# Shaping a minibinder against a MarR family regulator

The target, a MarR family winged helix-turn-helix transcriptional regulator from Actinomycetes: MTNAQEQAWGAVYRFTAMTNARLDGALRAESGMSLAEHELLATLDAHGGTARMGELARAMMFSKSGTTRLVAKLEEQNGWVARTLRPSDRRATWAELTPLGRKALATSRPVYRAAVAAVFGGHLPDTGLTRMAGDLEHVIAANGWSADPGTCPDSFAAPGS

The starting design, a 63-residue minibinder: SSLKEFAVFGARQQYQMFGDLIKEMTREEAVEMFEEMLKEVFGLTKEEAVEVFAEAFKDVLDQ

The site ran from the target's helical W9, Y13 and A17, past R28 and A36, to the loop at M61 to S63 and the helix bearing G66, R69, L70 and K73. The binder met it with helix 1, helix 2 and the loop between them. Nothing here was measured: every structure and every effect is a prediction. Changes always refer to binder residues, and each design was built on the running best and compared with it.

## Around the target's M61 and F62

When Q14K was applied in helix 1, predicted binding strengthened. The glutamine had hydrogen-bonded to the backbone of the target's M61. Lysine reached the backbone of both M60 and M61 and lay against M61 and F62, although the binder's L21 lost touch with F62. Lysine probably suited this spot because its amine can donate to backbone carbonyls while its hydrocarbon stem covers nonpolar side chains. Q14K was carried forward.

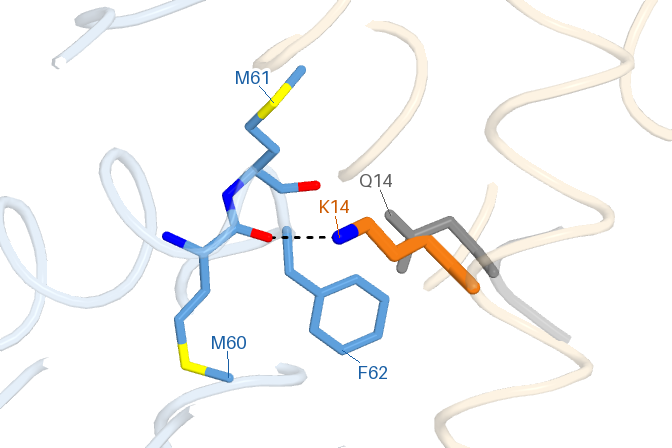
Q14K beside the target's M60, M61 and F62, with the old side chain gray, the new one orange and target residues blue. Dashes in these pictures mark polar contacts in a single prediction; the text goes by what most predictions agree on, which may be fewer bonds.

The design with K39R and V41L, both in helix 2, was a comparable predicted binder to the running best. Neither residue at position 39 held a steady contact with the target, and leucine at 41 rested on the target's M61 and F62 just as valine had. These conservative changes found no new partners and were set aside.

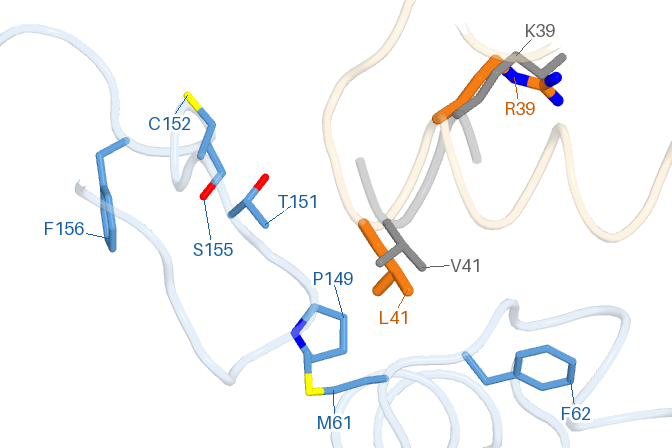
V41L and K39R, shown with target residues including M61, F62 and F156.

Together, L21V in helix 1 and M37Q in helix 2 pushed predicted binding downward. L21 had leaned on the target's R69 and L70, and M37 on F62 and S63; afterward the binder could not be placed reliably. Shortening one nonpolar side chain and making another polar may have loosened the interface, but their effects could not be separated. Both were discarded.

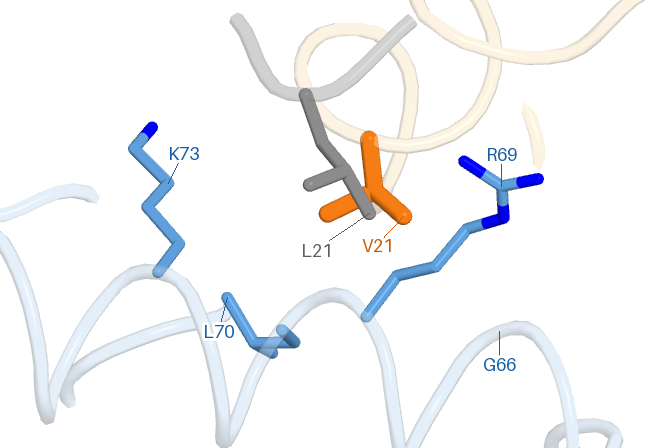
L21V near the target's G66, R69, L70 and K73.

The predicted consequence of F18H, in helix 1, was strengthened binding. Phenylalanine had touched the target's A36, M60, F62 and L70, whereas histidine kept only A36 and F62. The contacts did not explain the gain, though a smaller, more polar ring may have been easier to accommodate. F18H joined the running best.

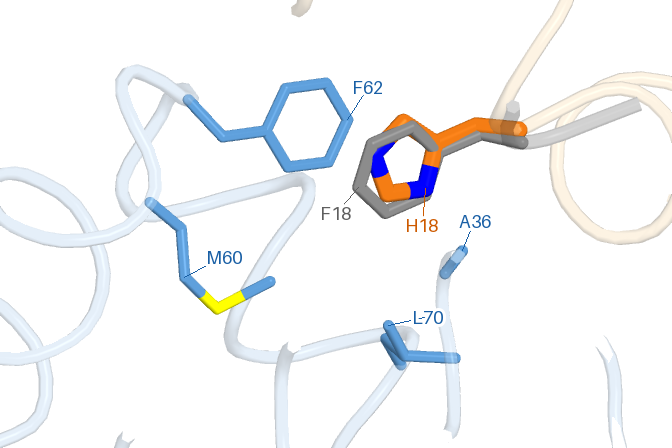
F18H among the target's A36, M60, F62 and L70.

## Along the binder's two helices

When D20Q was applied in helix 1, modelled binding weakened. Aspartate had formed a salt bridge with the target's R28, while neutral glutamine only grazed R28 and K73. A new hydrogen bond from the binder's S2 to the target's N143 did not make up the difference. The negative charge appeared to matter beside these basic residues, and D20 stayed.

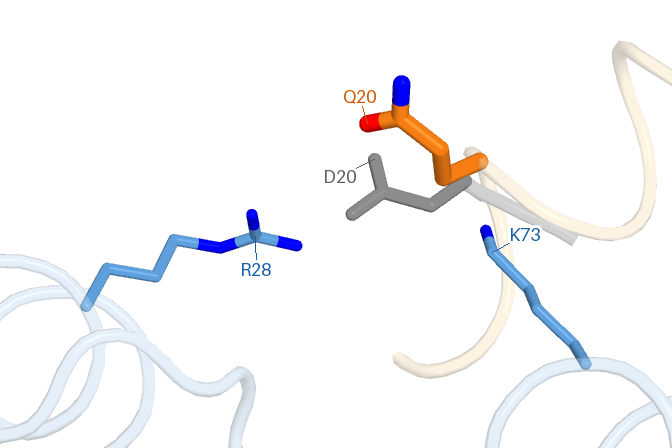
D20Q near the target's R28 and K73.

The design with F6M, early in helix 1, was predicted to match the running best. Methionine nestled against the target's W9 and W145 as phenylalanine had, suggesting that these tryptophans did not require an aromatic partner. Elsewhere, the binder's E24 lost its salt bridge to K73 and its E40 lost a hydrogen bond to the K64 backbone, without an evident net cost. The change was not kept.

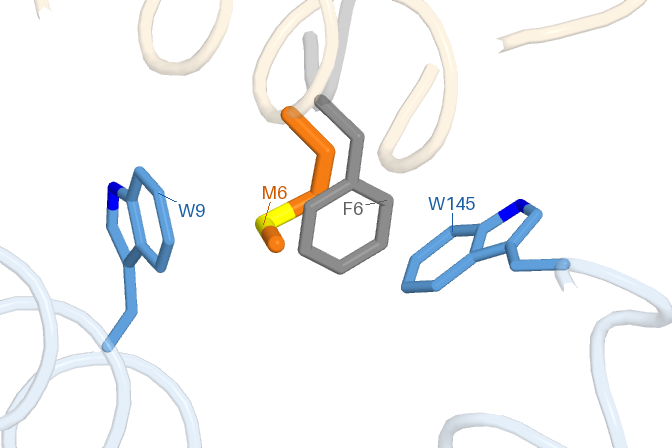
F6M beside the target's W9 and W145.

M33D, in helix 2, drove predicted binding sharply downward. Methionine had covered the target's F62 and G66, and with aspartate no dependable arrangement of the complex emerged. Glycine leaves an open patch on a helix that a long nonpolar side chain can fill. A short carboxylate would probably fill it poorly and pay for shedding its water. M33 stayed.

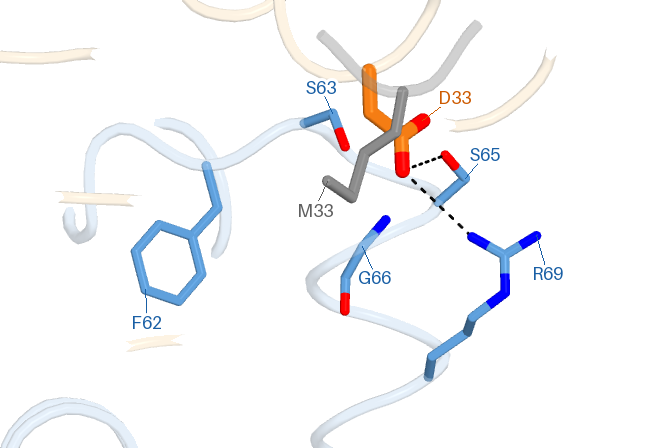
M33D near the target's F62, S63, S65, G66 and R69.

## The aromatic patch at the target's W9 and Y13

The expected consequence of F9R, in helix 1, was preserved binding. The binder's phenylalanine had lain against the target's W9, Y13 and T16. Arginine kept W9 and Y13, and the binder's Q13 also came to rest on Y13. Arginine's long stem and flat tip can lie along aromatic rings, which may explain the even trade. It was not adopted.

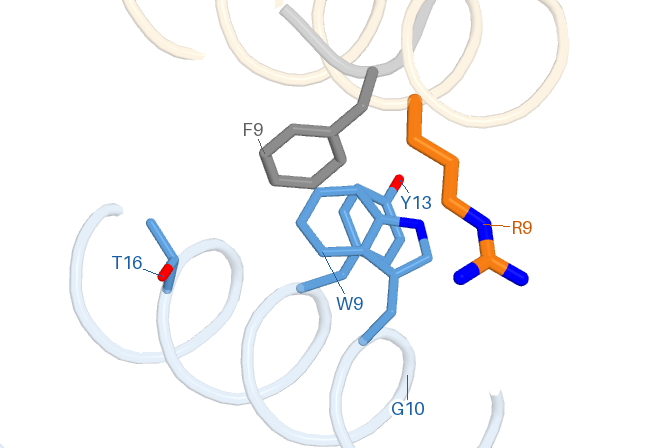
F9R with the target's W9, G10, Y13 and T16.

When F9H was applied instead, predicted binding again held level. Histidine likewise gave up the target's T16 and kept W9 and Y13, adding a hydrogen bond to W9. All the residues tried here had a flat group, which may have mattered more than polarity. The running best retained F9.

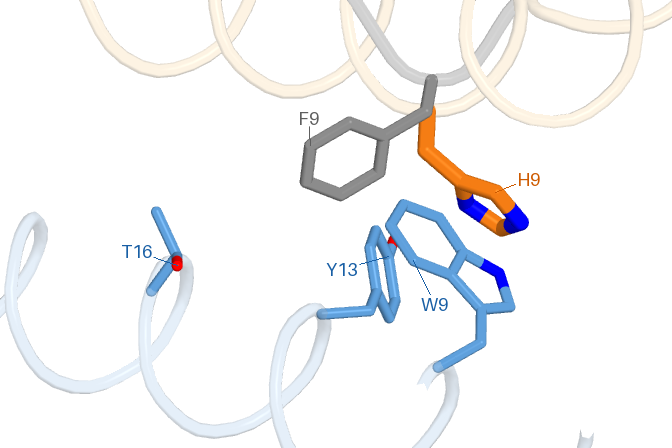
F9H with the target's W9, Y13 and T16.

## The connecting loop and neighboring helices

The design with M25P, in the loop between the binder's helices, was a far weaker predicted binder than the running best. Methionine had rested against the target's R69, and the proline variant had no trustworthy placement. Proline lacks methionine's reach and restricts the backbone, so it may have both removed that contact and distorted the turn. It was dropped.

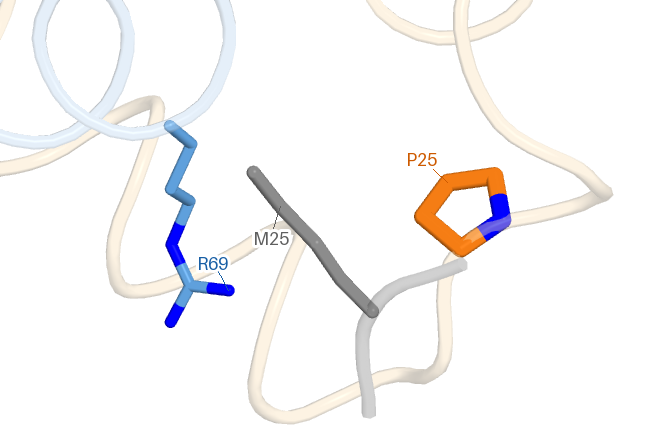
M25P near the target's R69, with the variant laid onto the earlier design's pose.

Basically, Q16M in helix 1 left predicted binding where it was. Glutamine had only brushed the target's A17 and A21, and methionine only brushed A17. Elsewhere, the binder's L3 met W145 and its Q13 engaged A17 and N20, while its M17 lost the target's E39. Position 16 seemed peripheral in this design, and Q16 stayed.

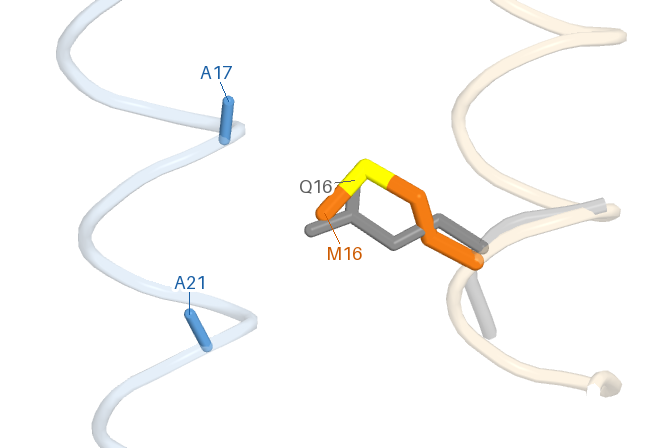
Q16M near the target's A17 and A21.

The predicted consequence of F6L in helix 1 with V41R in helix 2 was stronger binding. Leucine preserved phenylalanine's contacts with the target's W9 and W145. Arginine kept valine's contacts with M61 and F62, reached R58, and hydrogen-bonded to the F62 backbone. That bond offered a plausible reason for the gain, despite the like charge of R58, but neither change was tested alone. Both were carried forward.

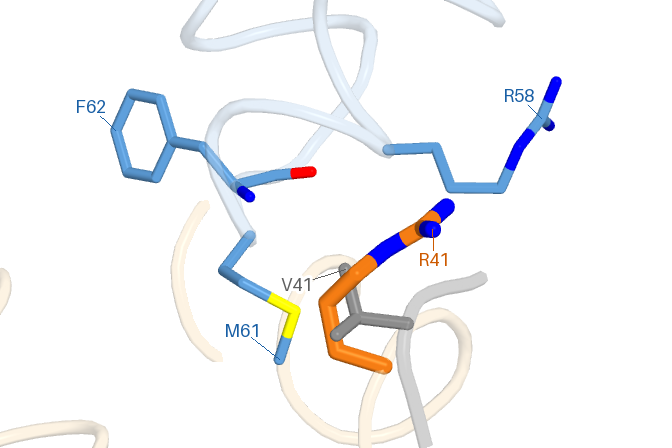
V41R beside the target's R58, M61 and F62.

When L6M in helix 1 and M25Q in the loop were applied, computed binding weakened. Position 6 kept the target's W9 but lost W145, and glutamine only skimmed R69, where M25 had rested. The binder's E32 and M33 picked up R69, and M33 hydrogen-bonded through its backbone to S63, while its M17 lost A36 and its E40 lost K64. Methionine had been tolerated at position 6 earlier, so suspicion fell on M25Q, without proof. Neither change was kept.

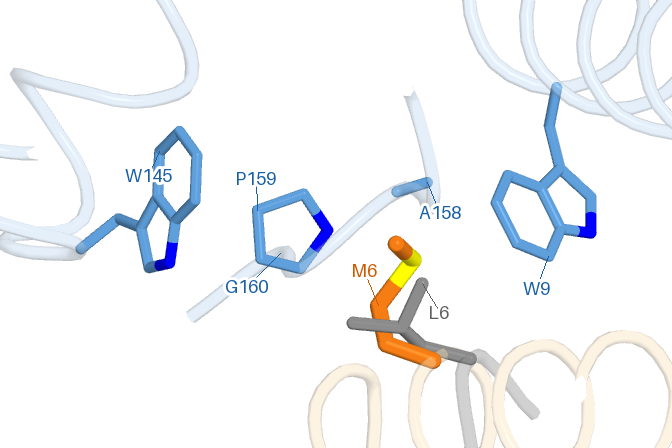
L6M with target residues including W9 and W145.

## Helix 1 against the target's W9 to N20

The design with R12H, in helix 1, was a stronger predicted binder than the running best. Arginine had made only glancing contact with the target's Y13, whereas histidine hydrogen-bonded to it. A shorter, less flexible side chain may have held a polar group in place at a lower cost in lost motion. R12H was retained.

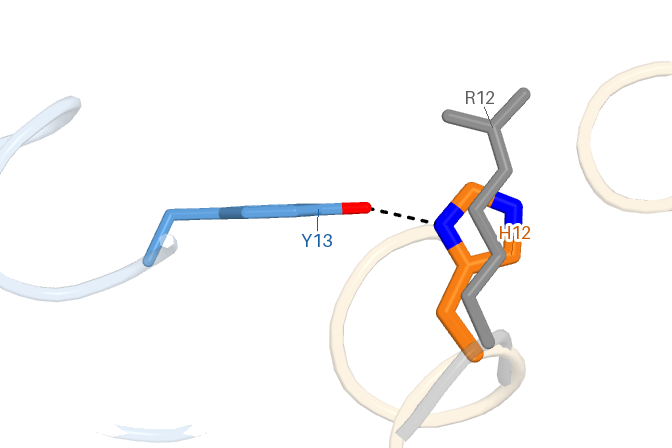
R12H beside the target's Y13.

As a pair, E5R and M17I in helix 1 pushed predicted binding upward. Glutamate had scarcely reached the target's W9, but arginine lay against it, possibly in a cation–π interaction. Isoleucine kept methionine's contact with the target's A36 and exchanged L35 for N20, to which the binder's Q16 now hydrogen-bonded. Either change could have supplied the gain, and both were carried forward.

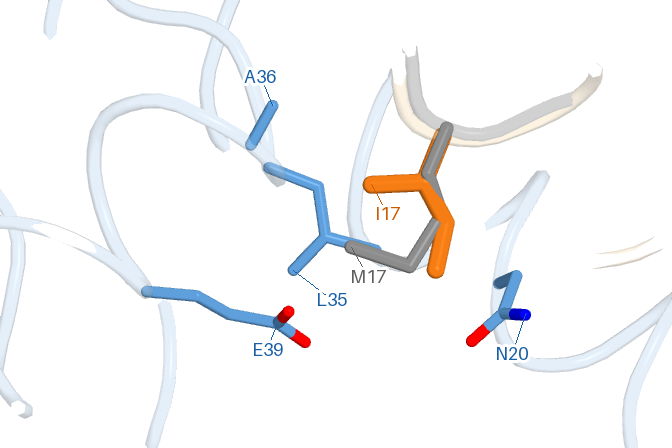
M17I among the target's N20, L35, A36 and E39.

The modelled consequence of L6I, in helix 1, was essentially unchanged binding. Isoleucine sat against the target's W9 and W145 as leucine had, consistent with a patch that accepted several nonpolar shapes. L6 stayed.

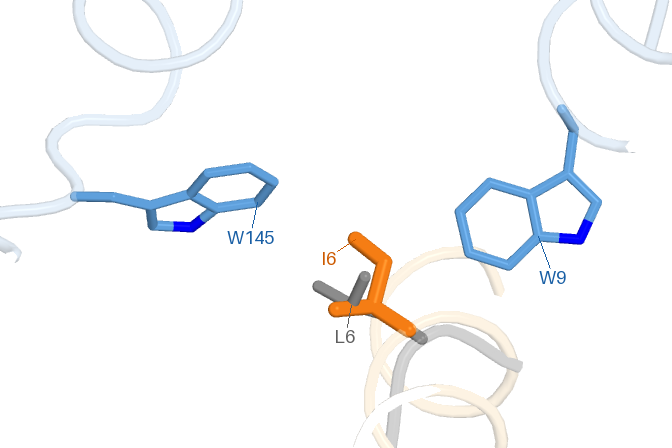
L6I beside the target's W9 and W145.

## The complete interface

The best design overall carried E5R, F6L, R12H, Q14K, M17I, F18H and V41R. It was predicted to bind far better than the starting design, and its interface was modelled with confidence.

Its sequence: SSLKRLAVFGAHQKYQIHGDLIKEMTREEAVEMFEEMLKERFGLTKEEAVEVFAEAFKDVLDQ

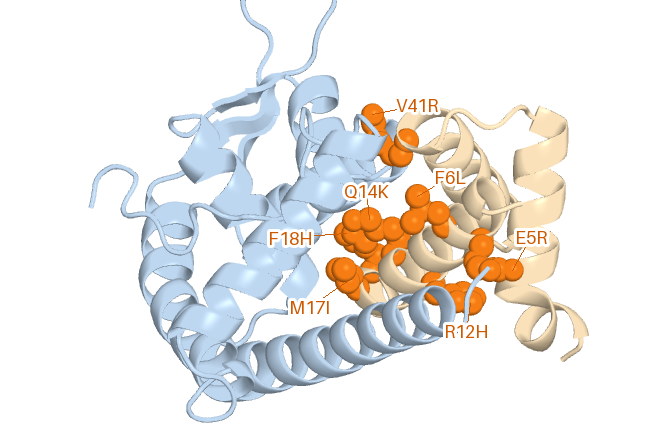
The whole final complex, with the target pale blue, the binder pale orange and side chains that differ from the start as orange spheres.

## What this target wants

At the target's M60 to F62, the predictions favored long side chains that cover nonpolar surface and donate hydrogen bonds to the backbone: lysine at binder position 14 and, less certainly, arginine at 41. Histidine was preferred to phenylalanine at 18, and to arginine at 12, where it hydrogen-bonded to the target's Y13.

The target's W9, Y13 and W145 were more permissive, accepting several nonpolar residues at binder position 6 and flat groups at 9. The binder's R5, against W9, and I17, against N20 and A36, were favored as a pair.

Across the target's F62 to L70, the predictions favored keeping the binder's nonpolar M33 and M25, and probably L21 and M37. Acidic binder residues complemented the basic rim: D20 with R28, E24 with K73 and E29 with R69, though only D20 was tested. The changes to avoid were aspartate at 33, proline at 25, loss of the charge at 20, and the pairs L21V with M37Q and L6M with M25Q.